The starting design was a nanobody modelled against the ribonuclease P protein component from the Parcubacteria group, where it lay across a helix, neighbouring strands and adjoining loops.

Target sequence: MISKNRRIPRELFKPLLESRKYFNSAHFSLRIAKAETPRLTISVSKKVSKKAVVRNKIRRRVYSAVHNLMPELSDNLFLLIAKAGSENIKGQDLKDELVELLKKV

Starting nanobody: QVQLQESGGGLVQAGGSLRLSCAASGSDFYDLFMGWYRQAPGKQREFVAISFNDINSDAGSVKGRFTISRDNAKNTVYLQMNSLEPEDTAVYYCNVNVGPDDYWGQGTQVTVSA

This is the structural model for those sequences.
């Protein structure tokens, strides 16, 4: 689980919301904007699952998978958005997908 | 495909208020970047406000006067415009972004008279 200070704070969302830099993988999409330090947040909405416990499980899996990648990330804000079906990917398959997606930046 | 319908524009005196609505159909409303842009005559389209889930942001030029909100049950985003000034006169466009897909409404005219 990555620490709160490695996540995107609300006051930094404006450039991210205005950015049109978008990348895609099987279970996630990625939106980025320039920043001074790397920050990452995962968004999981009710279109993925109406059950909060499922959405929180996806968040925990993603943050665990990216924990050791944080030092290698470029100086950007990274907003990951889970797609329908993302509850079914975990472990090394999840990590491999996220590594490949983040390399596109 | 997403279809967007703006409403709520019109003519208002300076200091007045208007509420713009943008109803979206053809997609579910989660994980959509929904927002408002405006274009005054002879100027480029400029950002006004945007919403993503429960996170909102607005341009500094309208901060404190304009408020974006959304109703996911109605697939609708709103722009409450208070303390309107003649400089706010523009065509206001609803925008929805879904990754590579970028959708624009047809625009609604807002005219603020002195």
């Amino acid at each position: 689980m990555i620490s709160k200070n490695r996540r995107i704070p609300r006051e930094l969302f404006k450039p991210l919301l205005e950015s049109r830099k978008y990348f895609n993988s099987a279970h996630f999409s990625l939106r980025i904007a320039k920043a001074e330090t790397p920050r990452l947040t995962i968004s999981v909405s009710k279109k993925v699952s109406k059950k909060a416990v499922v959405r929180n499980k996806i968040r925990r899996r993603v943050y665990s998978a990216v924990h050791n990648l944080m030092p290698e990330l470029s100086d950007n804000l990274f907003l990951l958005i889970a797609k329908a079906g993302s509850e079914n990917i975990k472990g090394q398959d999840l990590k491999d997908e996220l590594v490949e997606l983040l390399k596109k930046v | 495909q997403v279809q967007l319908q703006e409403s709520g524009g019109g003519l208002v005196q300076a200091g007045g208020s208007l509420r713009l609505s943008c109803a979206a159909s053809g997609s579910d409303f989660y994980d959509l970047f929904m927002g408002w842009y405006r274009q005054a005559p002879g100027k480029q389209r400029e950002f006004v406000a945007i919403s993503f889930n429960d996170i909102n942001s607005d341009a500094g030029s309208v901060k404190g006067r304009f408020t974006i909100s959304r109703d996911n049950a109605k697939n609708t985003v709103y722009l409450q415009m208070n303390s309107l000034e003649p400089e706010d006169t523009a065509v206001y466009y609803c925008n929805v972004n879904v990754g590579p897909d970028d959708y624009w409404g047809q625009g609604t005219q807002v005219t603020v008279s002195a």

Residues are numbered sequentially along each chain, not by an antibody scheme. In CDR1, binder Y30 and D31 met the target's S45–K47 loop, while binder F33 rested against target L17, R31, L79 and I81. CDR2 reached from the target's strands to its helix, where binder I55 touched target R10 and F13. In CDR3, binder N97 hydrogen-bonded to target R31, and binder D102 formed a salt bridge with target R20.

All binding verdicts were computed from predicted structures, and nothing was measured. Each variant was compared with the reference, the best design up to that point.

## Variant 1: D31A

With D31A, predicted binding was weaker. The aspartate had hydrogen-bonded to target S45, paired with the charge of K47 and leaned on I81. Alanine can make neither polar interaction, which may explain the loss, although the variant could not be placed reliably on the target.

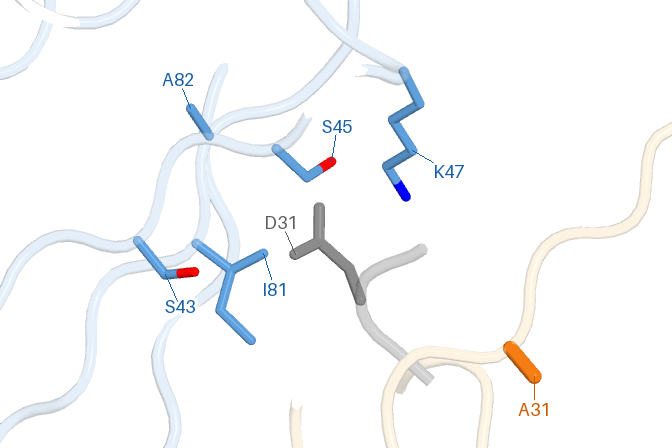
D31A is overlaid on the earlier pose, with the old side chain gray, the new one orange and target residues, including S45, K47 and I81, blue. Each close-up shows one of several predicted models, with close polar atoms joined by dashes; the description keeps to bonds found in a majority of the models.

## Variant 2: D31W

D31W also underperformed in silico. No dependable pose emerged, so the tryptophan's contacts were unknown. With both a small and a large replacement falling short, the likely common cause was removal of the carboxylate that had engaged target S45 and K47.

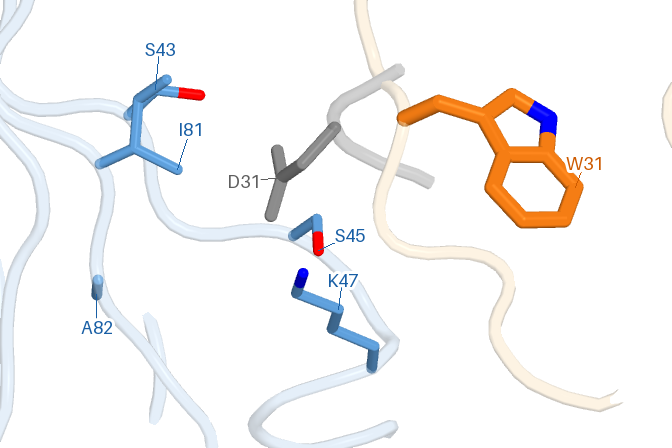
D31W is overlaid on the earlier pose near target S45, K47 and I81.

## Variant 3: D102R

The CDR3 charge reversal D102R was predicted to boost binding and became the reference. The salt bridge to target R20 disappeared, and the arginine only grazed target L17 and E18. Elsewhere, binder Y37 gained a hydrogen bond to target E18, binder I50 reached target F13, and binder N97 switched its hydrogen bond from target R31 to the backbone of L17. The benefit seemed to come from this closer fit along the helix.

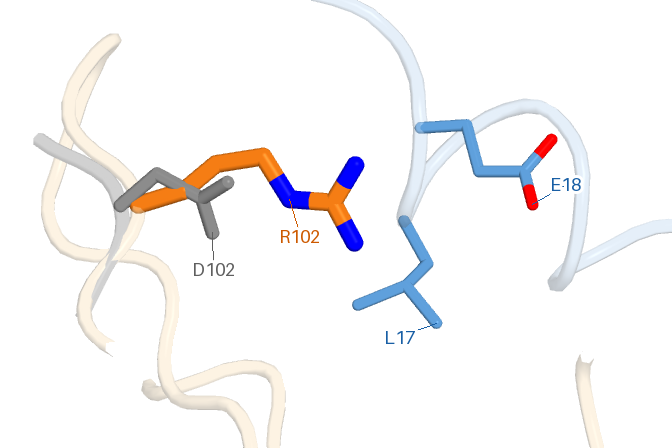
D102R appears beside target L17 and E18, with the old binder laid onto the new pose.

## Variant 4: Y30E

Y30E was predicted to be tolerated, with essentially no change, and was not kept. The tyrosine had lain against target S45, K46 and K47. Glutamate still touched S45 and K47, and it hydrogen-bonded to S45 and the backbone of K46 and K47. Polar contacts apparently compensated for the missing ring.

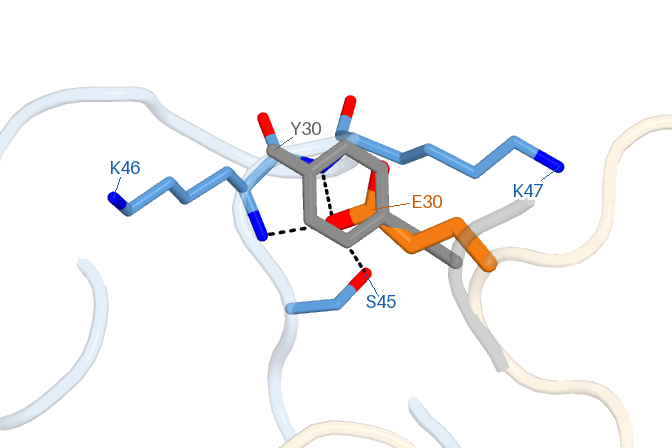
Y30E is shown against target S45, K46 and K47.

## Variant 5: R102S

The modelled interface deteriorated with R102S. Serine brushed target R20 in place of L17 and E18. The binder gained contacts with target K47, K83 and A84, but its D31, F33 and I55 lost their respective contacts with target S45, L16 and R10. Position 102 again appeared to influence how the whole nanobody sat.

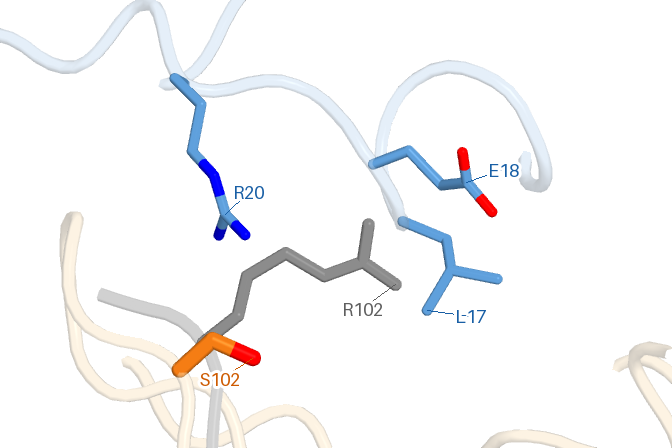
R102S is shown with target L17, E18 and R20.

## Variant 6: N97V

N97V outperformed the reference in silico and was carried forward with D102R. The asparagine had hydrogen-bonded to the backbone of target L17. Valine instead nestled against that leucine, while binder R102 picked up a hydrogen bond to its backbone. The exchange plausibly added hydrophobic contact without leaving the backbone unpartnered.

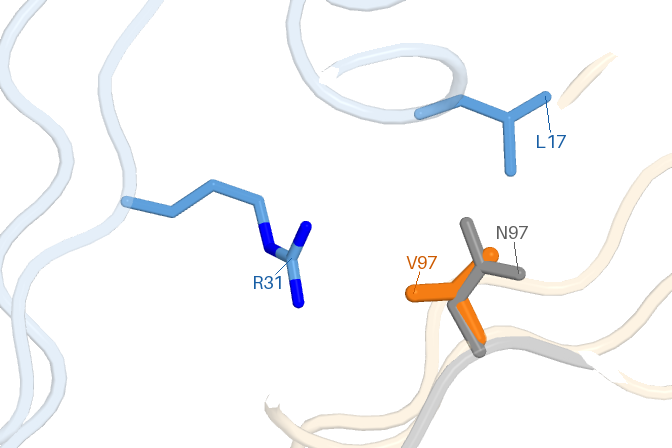
N97V is shown beside target L17 and R31.

## Variant 7: I55R

In CDR2, I55R was predicted to diminish binding. Isoleucine had rested on target R10 and F13. Arginine kept the F13 contact and hydrogen-bonded to the backbone of target I8, but lay against the positively charged R7. Binder F52 also shifted from target F13 to I8. Repulsion and disturbed packing may have outweighed the new bond.

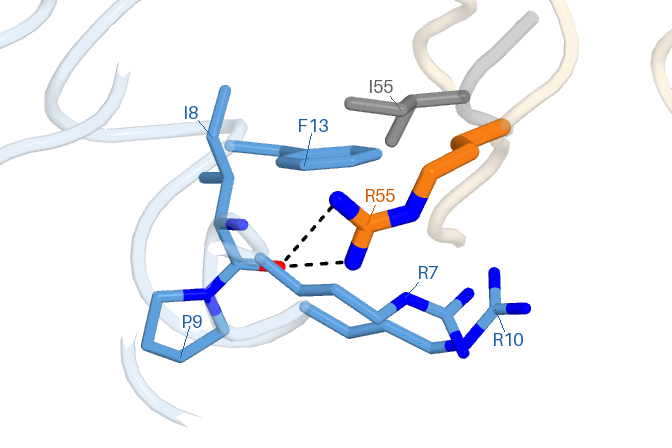
I55R is shown among target R7, I8, R10 and F13.

## Variant 8: I55E

The opposite charge, I55E, also gave weaker predicted binding. Glutamate formed a salt bridge with target R6 but gave up the packing on R10 and F13. CDR1 shifted too, with binder Y30 leaving target S45 and K46. The new ion pair seemed a poor substitute for isoleucine's nonpolar contact with the helix.

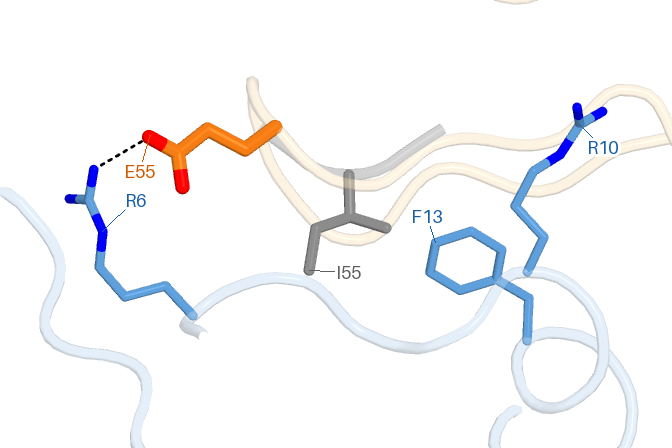
I55E is shown with target R6, R10 and F13.

## Variant 9: N53D/I55R

The pair N53D/I55R underperformed in silico. Aspartate preserved the asparagine's hydrogen bond to target S43, whereas arginine lost the contacts with target R10 and F13 and found no lasting partner. The result was consistent with I55R alone, but the contribution of N53D could not be separated.

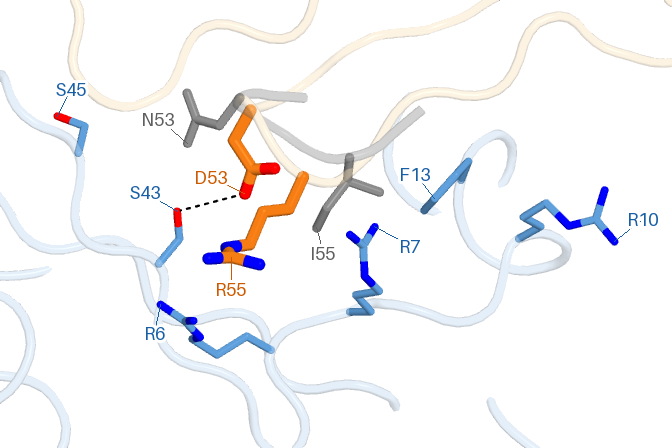
N53D/I55R is shown with target residues including R10, F13 and S43.

## Variant 10: F33Q

F33Q was predicted to be severely damaging. The CDR1 phenylalanine had spanned target L16, L17, R31 and L79, where helix and strands meet. The glutamine variant had no trustworthy pose. A flexible, polar amide was probably unable to replace an aromatic ring on this largely hydrophobic patch.

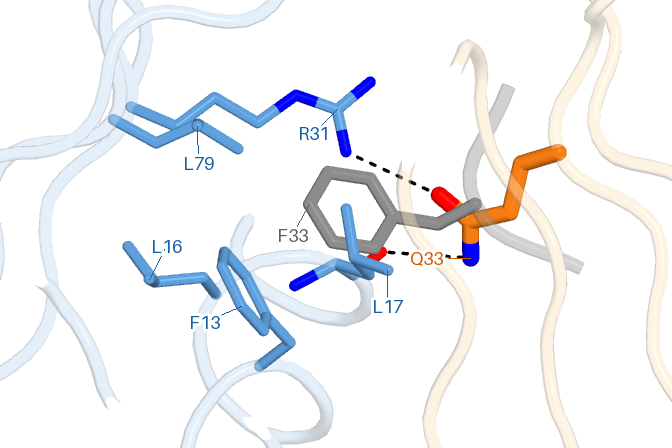
F33Q is shown amid target L16, L17, R31 and L79.

## Variant 11: G99Q

With G99Q in CDR3, the modelled interface deteriorated. Glycine had used its backbone to hydrogen-bond to target R31. Glutamine instead lay against target Y22 and R31, and binder V97 lost contact with target L17. Making room for a side chain may have displaced the loop.

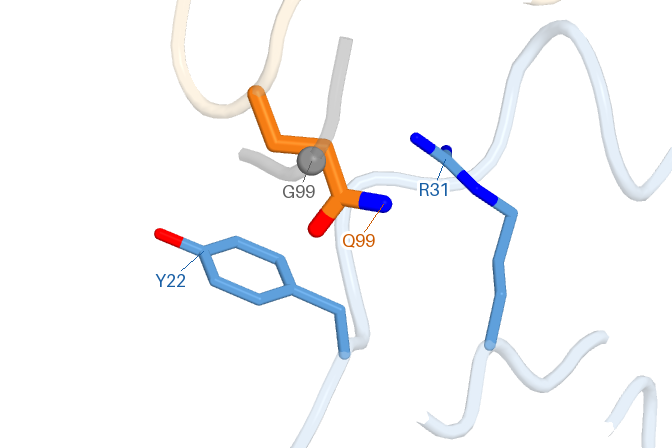
G99Q is shown next to target Y22 and R31.

## Variant 12: G99R

Predicted binding was far weaker with G99R. The complex was too uncertain to show what replaced glycine's backbone bond to target R31. Together with G99Q, this suggested that long side chains fitted poorly here, and a positive charge near target R31 may have added to the cost.

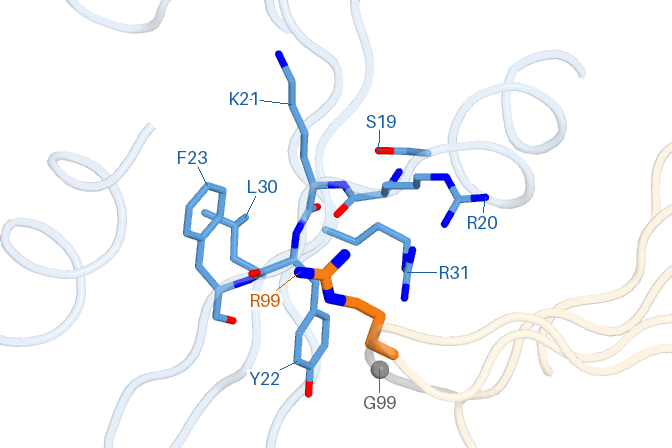
G99R is overlaid on the earlier pose near target R20, Y22 and R31.

## Variant 13: I55D

I55D was predicted to diminish binding. Aspartate left target R10 and F13 and only skimmed R6 and R7. Despite new binder contacts with target I8 and S43, binder F52 lost its hold on target F13. Charges of either sign had now fallen short at position 55, pointing to a preference for hydrophobic packing.

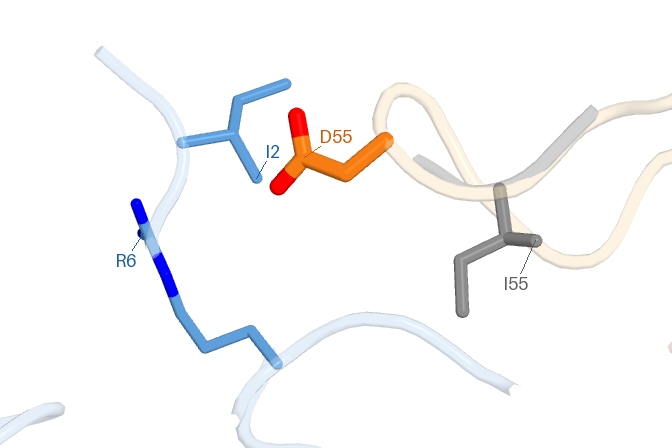
I55D appears near target I2 and R6, with the old binder laid onto the new pose.

## Variant 14: V97D

The modelled interface deteriorated sharply with V97D. Aspartate traded valine's contact with target L17 for a salt bridge to target R31. Hydrogen bonds from binder Y37 to target E18 and from binder G99 to target R31 were lost. The carboxylate may have competed with the G99 backbone for that arginine while leaving the leucine less covered.

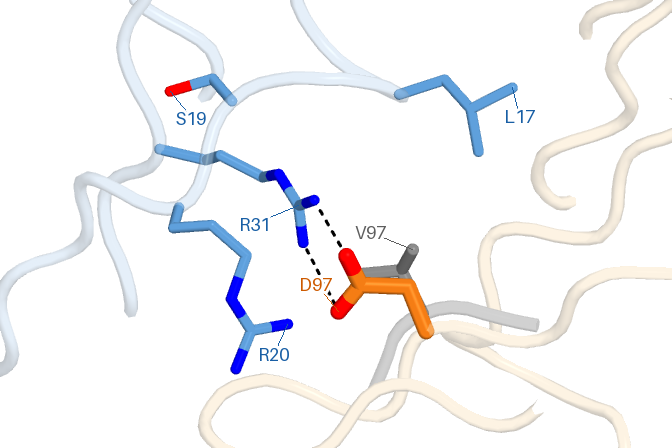
V97D is shown with target L17, S19, R20 and R31.

## Variant 15: L32S

L32S was predicted to be advantageous and joined N97V/D102R in the reference. Neither leucine nor serine made a persistent contact with the target, but nearby binder D28 gained packing and a salt bridge with target K47. The effect was presumably indirect, with the smaller, polar residue letting CDR1 settle differently.

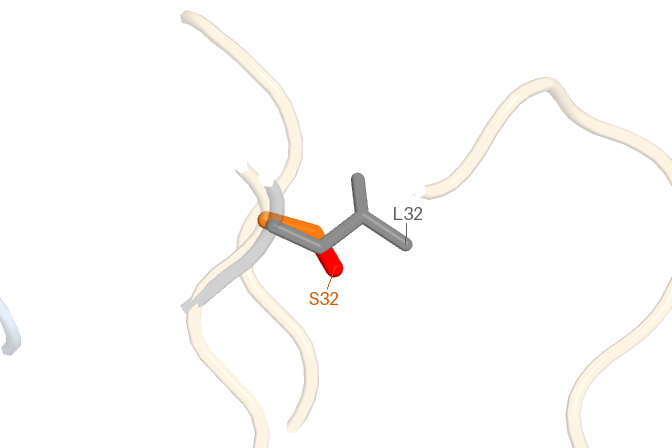
L32S is shown with no target residue close enough to be drawn.

## Variant 16: I55E/R102S

I55E/R102S underperformed the new reference in silico. Neither new side chain engaged the target consistently, so isoleucine's packing on target R10 and F13 and arginine's bond to the L17 backbone went unreplaced. Binder S57 also lost its hydrogen bond to the backbone of target R10. Each edit had been unfavorable alone, and both probably contributed.

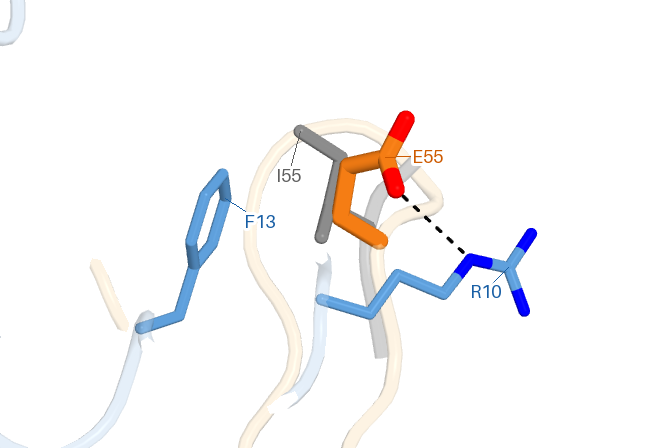
The I55E edit is shown beside target R10 and F13.

## Variant 17: V97N/R102D

Restoring the starting residues with V97N/R102D made predicted binding much weaker. Asparagine touched target L17 and hydrogen-bonded to R31, and aspartate recovered its salt bridge with target R20. However, binder Y37, F47 and G99 lost their respective contacts with target E18, L17 and R31. As with V97D, side-chain bonds to the target's arginines seemed to come at the expense of the surrounding fit.

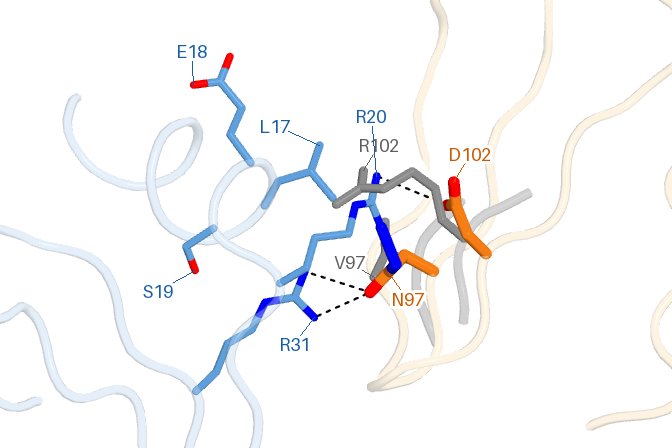
V97N/R102D is shown with target L17, E18, R20 and R31.

## Variant 18: D31W/S57R

D31W/S57R was predicted to be highly damaging. It removed the side chains that had hydrogen-bonded to target S45 and the R10 backbone, and no reliable pose remained. D31W had already been unfavorable alone. An arginine near target R10 might have added repulsion, but S57R was never tested separately.

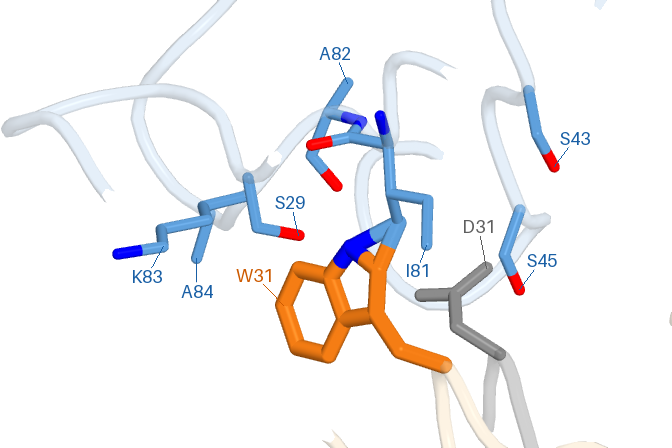
The D31W edit is shown near target S43, S45, I81 and A82.

## Variant 19: N53D/S57F

The modelled interface improved with N53D/S57F, and both edits were kept. At binder position 53, the hydrogen bond to target S43 faded to a glancing contact. At position 57, serine's bond to the target R10 backbone gave way to phenylalanine lying against R10 and E11. A ring can cover the aliphatic stretches of such charged side chains, a plausible source of the gain, although neither edit was tested alone.

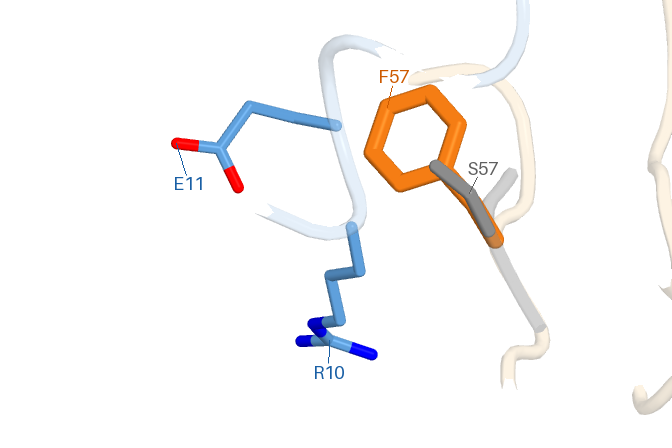
The S57F edit is shown against target R10 and E11.

## What the predictions favored

The best design overall was L32S/N53D/S57F/N97V/D102R. Its predicted binding was far stronger than that of the starting nanobody, and its interface was modelled with confidence.

Final nanobody: QVQLQESGGGLVQAGGSLRLSCAASGSDFYDSFMGWYRQAPGKQREFVAISFDDINFDAGSVKGRFTISRDNAKNTVYLQMNSLEPEDTAVYYCNVVVGPDRYWGQGTQVTVSA

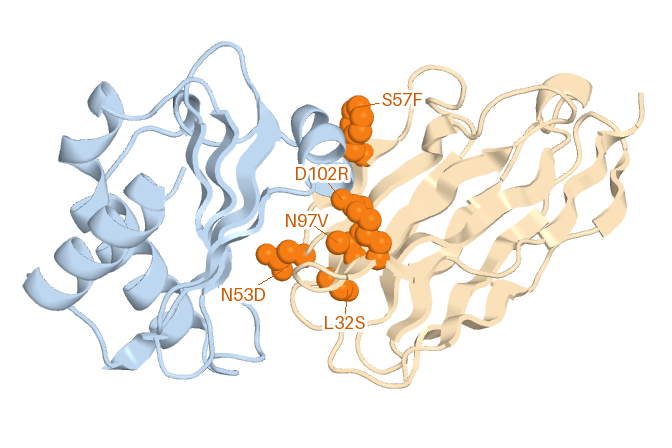
The final complex is shown with the target pale blue, the binder pale orange and the side chains that differ from the start as orange spheres.

The predictions favored a hydrophobic centre covering target F13, L16, L17, L79 and I81. On the binder, this meant an aromatic ring at position 33 and branched, nonpolar side chains at 55 and 97. Binder F47, I50 and F52 shared this surface, although they were never varied.

Around that centre, the models preferred aspartate at binder position 31, facing target S45, and glycine at 99, whose backbone met target R31. Arginine at 102 bonded to the target's L17–S19 backbone and was favored despite the nearby positive charges of target R20 and R31. Serine at binder position 32 appeared to help indirectly, aspartate at 53 and phenylalanine at 57 were favored as a pair, and position 30 accepted either tyrosine or glutamate.

The predictions argued against losing the binder's carboxylate at 31 or its ring at 33, placing a charge at 55, or adding a long side chain at 99. They also discouraged matching every target arginine with an acid: salt bridges formed from binder positions 55, 97 and 102, yet predicted binding was stronger with residues that supported the fit along the target's helix.